Interviewer: What is the target?

Designer: It is an ABM domain-containing protein from Pseudomonadota, and the sequence used may be just one domain of it. The binder is a helical minibinder of 93 residues.

Interviewer: Here is the target: MTEAIEVTTFRLNGRSCAEFVAANADIDAWLRRQPGFLSRRIAERDDGTIVDVLIWASAEAGRNAAGGIMTEMGQSPVHTMIDQRTVDWTVAPVRHSIV

And here is the starting binder: DEERRRRRREKIIKLLEYLFNFLKTIPDYEEIPVDELEEAYEEFKEKHEDDEELVEEIKEFIKELIEELEENGLRRAAFLVENILEAIEEILD

Predicted starting complex, target first:
Amino acid sequence: MTEAIEVTTFRLNGRSCAEFVAANADIDAWLRRQPGFLSRRIAERDDGTIVDVLIWASAEAGRNAAGGIMTEMGQSPVHTMIDQRTVDWTVAPVRHSIV
Amino acid sequence: DEERRRRRREKIIKLLEYLFNFLKTIPDYEEIPVDELEEAYEEFKEKHEDDEELVEEIKEFIKELIEELEENGLRRAAFLVENILEAIEEILD
Repeated sequence: MTEAIEVTTFRLNGRSCAEFVAANADIDAWLRRQPGFLSRRIAERDDGTIVDVLIWASAEAGRNAAGGIMTEMGQSPVHTMIDQRTVDWTVAPVRHSIV
Repeated sequence: DEERRRRRREKIIKLLEYLFNFLKTIPDYEEIPVDELEEAYEEFKEKHEDDEELVEEIKEFIKELIEELEENGLRRAAFLVENILEAIEEILD
């Protein structure tokens, strides 16, 4: 089974990265319950762009979680903070990794 | 059967609520034609019974919405809306 990386970049709708991170408390808990979730890193570029990186045990696990986030976490304020026009969303298999 | 149909209706209403809350977050969503979908949703909420014809209309409007989102380059938004449609279809099976 090959791990997968899910990288999503976006701008926020007038909200700070700190507010976005705080709003993700319930999403983080939900992610820990998803089959195949391994880790998450939320980063902020100098221009305020959010870089949200998840590692999944497989691409299928990542796709399954992405398919459920709206139906299971549709009440989350996180969805209102993301400027959807700026979203770049990629899932790719990991080909090399070191610690 | 009547309890199952009532639970089914309530799940569909919840999913549609998530959909509309999400759509309000899209900048310039007025360029996305949702009036007919909103009218159908409000009618569905006001009914106390399962209305298969209205649900099929709602599904068709959501399919049109997905196409509009894709045409406007909102690929992830379209994906999220498609997942709501798929969840509704699973409830109806």

Where do they meet?

Designer: Binder helices 1 and 4 lie against a target helix carrying A66, G67, M70 and T71. The site continues through the target's G74 and Q75 to T80, Q84, R85, V87 and the strand residue W89. None of these binders has been made or tested, so every structure and effect on binding is a prediction.

Interviewer: Each step makes one or more swaps in the running best. What does F79M do?

Designer: It is predicted to be harmful. Binder F79, on helix 4, packs against the target's A66 and W89, and with methionine there is no reliable pose. Methionine is hydrophobic too, but flexible, so I infer that a flat, rigid ring suits the surface beside that tryptophan.

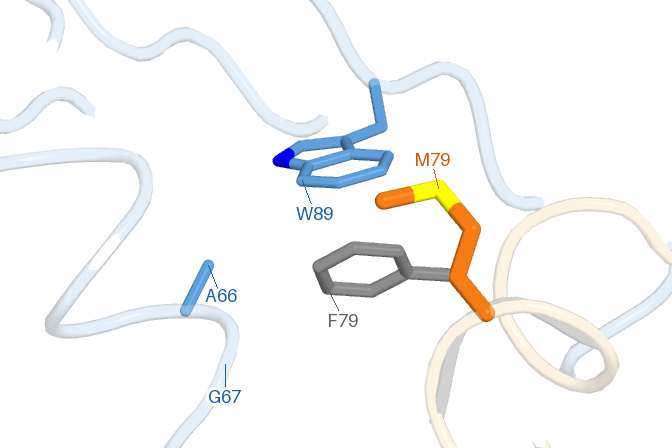
F79M laid onto the earlier design's pose near target A66, G67 and W89, with the old side chain gray, the new one orange and target residues blue. Here and below, any dashes link polar atoms that lie close in one sampled model; some don't hold up in repeat predictions, and the text doesn't count them.

Interviewer: And F22Y, on helix 1?

Designer: Predicted binding is weaker. Binder F22 rests on the target's M70 and Q84, while the tyrosine variant cannot be placed with confidence. The added hydroxyl may take up too much room, or lack a hydrogen-bond partner. F22 stays.

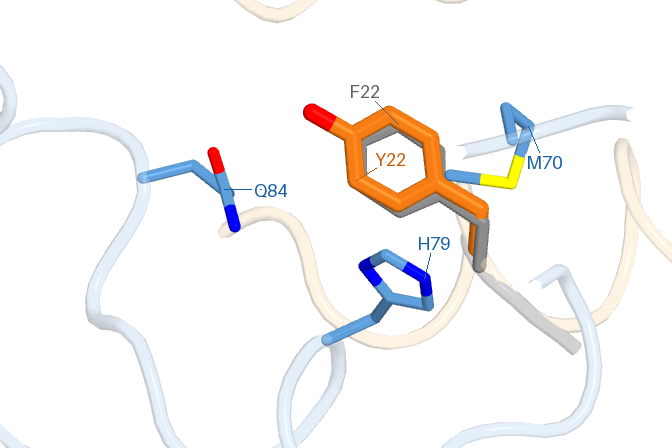
F22Y beside target M70, H79 and Q84.

Interviewer: What about a smaller side chain, F22V?

Designer: That is a much poorer predicted binder, again without a dependable pose. Valine is nonpolar but short, and it branches right beside the backbone. It probably cannot reach target M70 as the ring does, and it is also less suited to a helix.

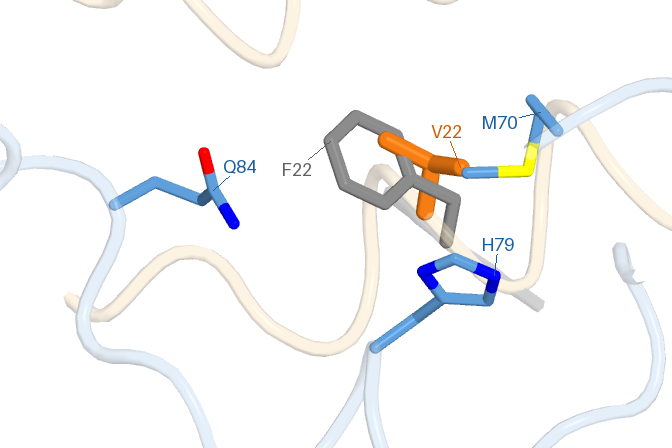
F22V laid onto the earlier design's pose, near target M70, H79 and Q84.

Interviewer: How does F79E+N83E fare?

Designer: The modelled interface deteriorates sharply. Binder F79 lies on target A66 and W89, and binder N83 on target G67, but the variant has no trustworthy placement. Putting negative charges against this largely nonpolar surface is plausibly costly, though I cannot divide the blame between the swaps.

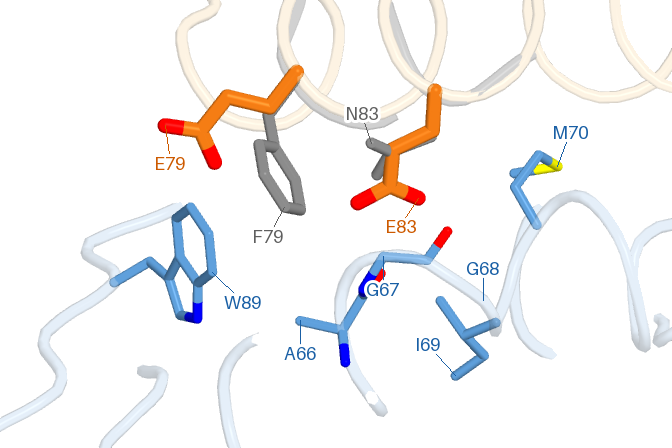
F79E+N83E laid onto the earlier design's pose, near target A66, G67, I69, M70 and W89.

Interviewer: What happens with F22H?

Designer: It is predicted to diminish binding greatly. Histidine offers a ring in place of the one touching target M70 and Q84, yet no convincing pose emerges. Its polar nitrogens may be a poor match for the methionine. The starting design remains the running best.

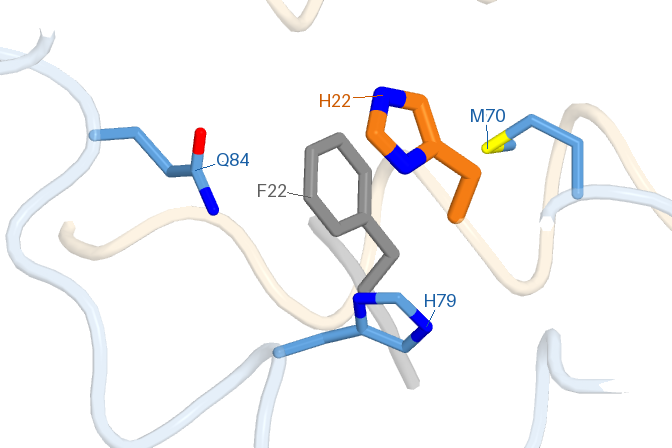
F22H beside target M70, H79 and Q84.

Interviewer: Next is Y18N+L80Q.

Designer: This pair is predicted to boost binding, and both swaps carry forward. On helix 1, binder Y18 packs against target T71, G74 and Q75 and hydrogen-bonds to Q75. Asparagine keeps the G74 contact and the Q75 bond, and adds hydrogen bonds to the backbone of target M70 and T71. On helix 4, binder Q80 still leans on target M70, as the leucine does, but also bonds to the backbone of target A66. Binder L74 loses its contact with target Q84.

Amides can both donate and accept hydrogen bonds, so satisfying the target's backbone may explain the gain. Neither swap is tried alone, so the credit belongs to the pair.

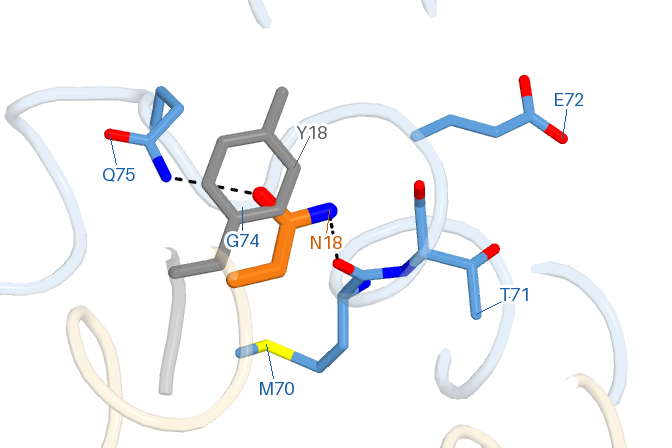
Y18N near target M70, T71, E72, G74 and Q75.

Interviewer: With those in place, what does F22L do?

Designer: Predicted binding is stronger, and this becomes the running best. Binder L22 keeps the packing against target M70, though in this model it lacks the phenylalanine's contact with target Q84. The contacts alone do not explain the gain. My inference is that this position prefers a nonpolar side chain with enough reach: valine is too short, histidine and tyrosine bring polar atoms, and leucine fits more comfortably than phenylalanine. Those other swaps, however, are made without N18 and Q80 in the binder.

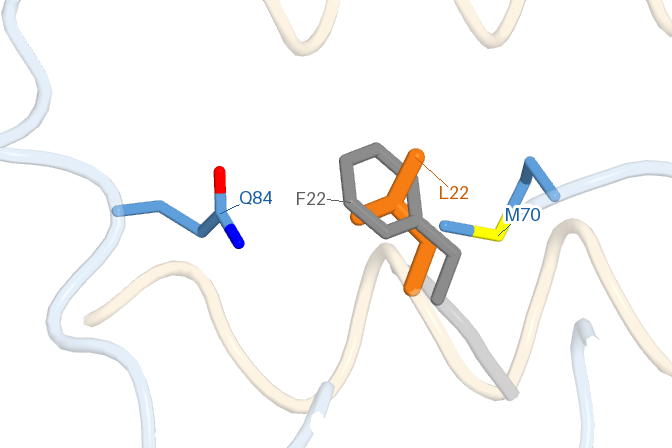
F22L beside target M70 and Q84.

Interviewer: T25S removes only a methyl group. Does that register?

Designer: Yes, it is predicted to be helpful, and serine is kept. Binder T25, on helix 1, simply packs against target T80. Serine retains that contact and hydrogen-bonds to the backbone of target H79. It also bonds with target Q84, including a backbone-to-backbone link. Losing the methyl probably lets this part of the helix settle where those bonds can form.

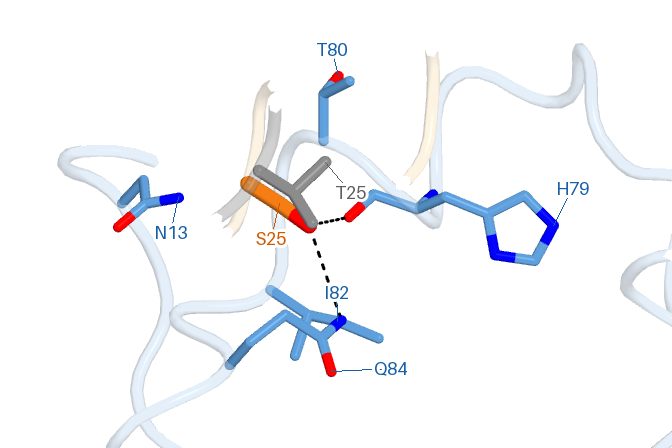
T25S among target N13, H79, T80, I82 and Q84.

Interviewer: How about L74I, in the loop before helix 4?

Designer: Predicted binding is far weaker, so leucine stays. Binder L74 packs against target R85, while isoleucine touches both R85 and Q84. The contacts do not account for the loss. Branching nearer the backbone might strain the loop, and touching more of the target evidently need not mean a better design.

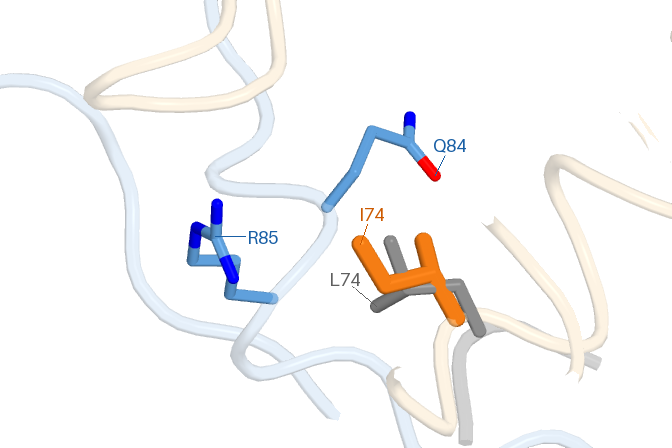
L74I beside target Q84 and R85.

Interviewer: What does the charge reversal E64K do?

Designer: It is predicted to be harmless, with no real gain, and is not kept. Binder position 64 is on helix 3, where neither glutamate nor lysine makes lasting contact with the target.

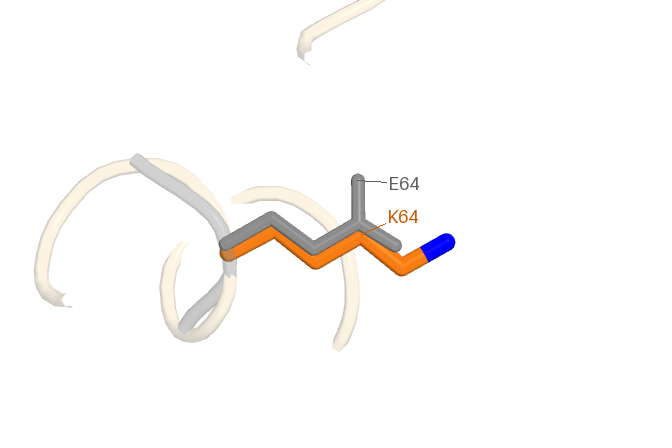
E64K, with no target residue close enough to be drawn.

Interviewer: And R76N, on helix 4?

Designer: The modelled interface deteriorates badly. Binder R76 stretches across target T8, V87 and W89. Asparagine keeps only V87 of these and hydrogen-bonds to target Q84. The surroundings shift too: binder F79 leaves target R63 and W89, and binder S25 loses its backbone link to target Q84. New contacts appear, from binder S25 to target N13 and from binder L74 and A77 to target Q84, but they do not compensate. Arginine's long chain and flat tip seem to cover the target's strands in a way a short amide cannot, so it stays.

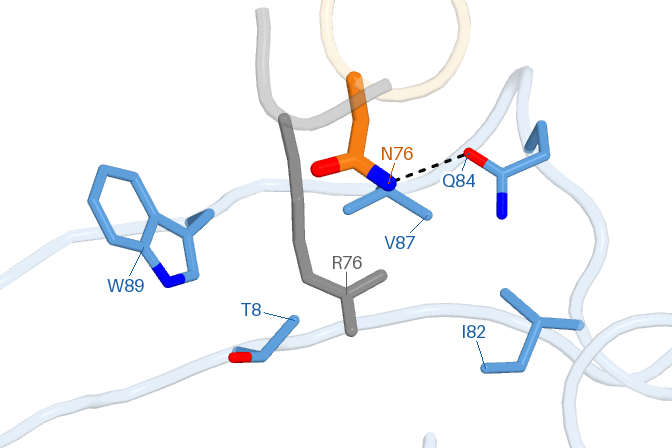
R76N near target T8, I82, Q84, V87 and W89.

Interviewer: What comes of I84T, also on helix 4?

Designer: It is predicted to be very harmful. Binder I84 packs against target M70, whereas threonine only grazes target M70 and T71. Helix 1 is affected as well: binder E17 loses its backbone bond to target Q75, and binder S25 loses its hold on target H79 and T80. A smaller, more polar side chain probably leaves the methionine poorly covered and loosens the wider fit.

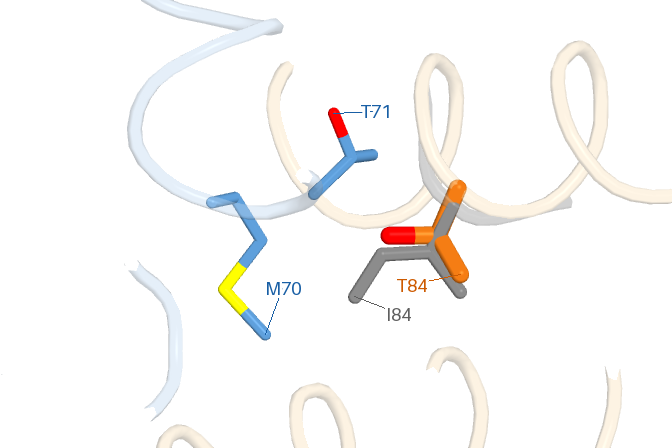
I84T beside target M70 and T71.

Interviewer: Does R9Y change anything?

Designer: Predicted binding is essentially unchanged, and arginine stays. Binder position 9 lies early in helix 1, and neither side chain engages the target steadily, so the new ring has no partner there.

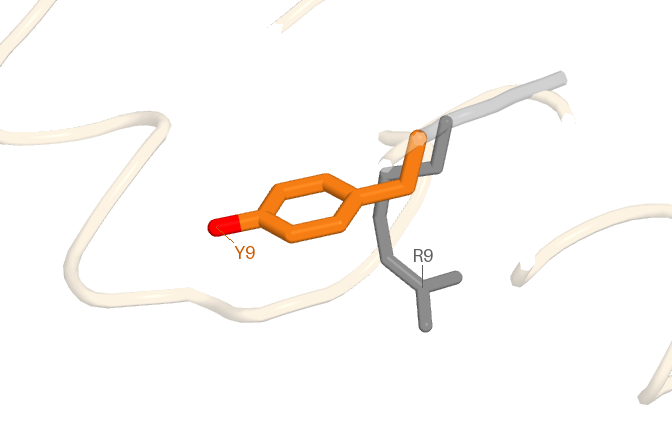
R9Y, with no target residue near enough to be drawn.

Interviewer: What about N21W+I84Y?

Designer: That is a far poorer predicted binder. On helix 1, binder N21 hydrogen-bonds to the backbone of target G74, while binder I84 sits on target M70. With both replaced by large rings, no reliable pose is found. Crowding is a reasonable guess, but either swap could be responsible, and neither is kept.

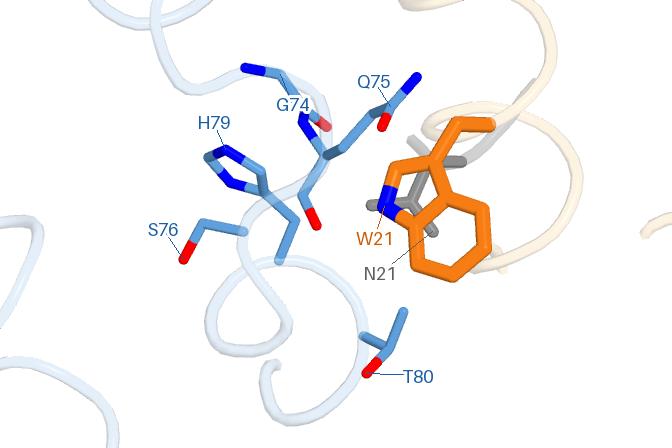
N21W near target G74, Q75, S76, H79 and T80.

Interviewer: How does K14E, on helix 1, turn out?

Designer: It is neutral for predicted binding. Neither residue at binder position 14 has a persistent target contact. Binder S25 does lose its bond to the backbone of target H79, which suggests that this one bond is not decisive. The running best is unchanged.

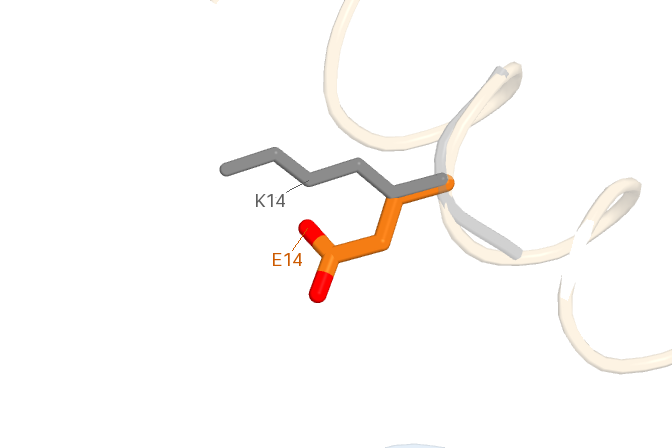
K14E, with no target residue within drawing range.

Interviewer: And F79Y?

Designer: This swap is predicted to be harmless, but no better, so phenylalanine stays. In the running best, binder F79 packs against target R63, A66 and W89. Tyrosine preserves all that and adds a hydrogen bond to the R63 backbone. Taken with the methionine result, this suggests the ring is what matters. The new bond may only repay the cost of taking the hydroxyl out of water.

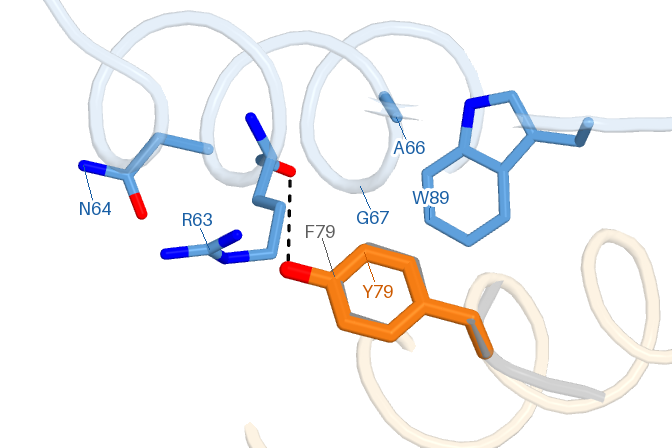
F79Y near target R63, N64, A66, G67 and W89.

Interviewer: What does K47A+L74I do?

Designer: The pair is predicted to diminish binding severely. Binder position 47, in a loop, has no steady target contact either way. At binder position 74, isoleucine trades target R85 for Q84. Binder A77 also gains target Q84, and binder F79 exchanges target R63 for G67. Binder S25 and Q80 lose their bonds to the backbone of target H79 and A66, respectively. Since L74I alone gives a large predicted loss, it is the likely cause here.

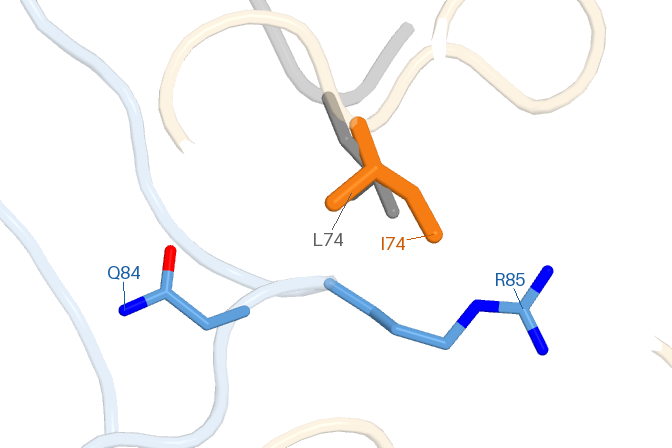
L74I beside target Q84 and R85, in the K47A+L74I variant.

Interviewer: Which design is best overall?

Designer: The one carrying Y18N+F22L+T25S+L80Q. It is a much better predicted binder than the start, and its interface is modelled with confidence. Its sequence is: DEERRRRRREKIIKLLENLFNLLKSIPDYEEIPVDELEEAYEEFKEKHEDDEELVEEIKEFIKELIEELEENGLRRAAFQVENILEAIEEILD

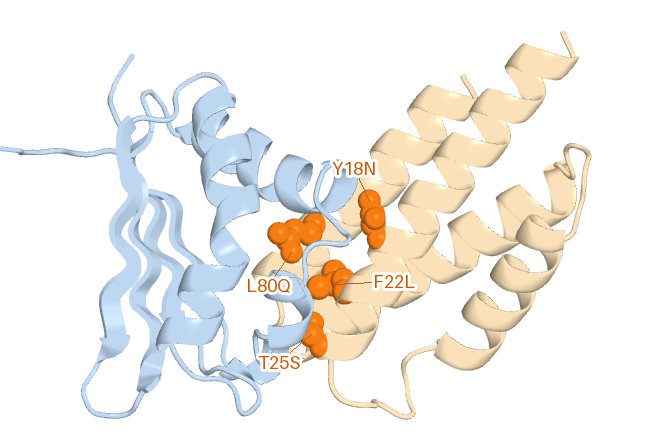
The whole final complex, with the target pale blue, the binder pale orange and the side chains that differ from the start as orange spheres.

Interviewer: So what does this target want from a binder?

Designer: The predictions favor nonpolar cover for target M70, supplied by leucine at binder position 22 and isoleucine at 84. Beside target W89, they favor an aromatic ring at binder position 79, either phenylalanine or tyrosine, and the long arginine at 76. In the binder's loop, leucine at 74 is preferred against target R85.

Around that packing, they favor polar side chains that reach the target's backbone: serine at binder position 25, and asparagine at 18 paired with glutamine at 80. Binder N21 makes a similar bond, though its worth is not isolated.

In the binder, the predictions argue against valine, histidine or tyrosine at 22, isoleucine at 74, asparagine at 76, methionine at 79 and threonine at 84. They also disfavor paired glutamates at 79 and 83, and paired large rings at 21 and 84. The swaps at binder positions 9, 14 and 64 make little predicted difference, so the choices that count are those that shape the fit around the target's M70, Q84 and W89.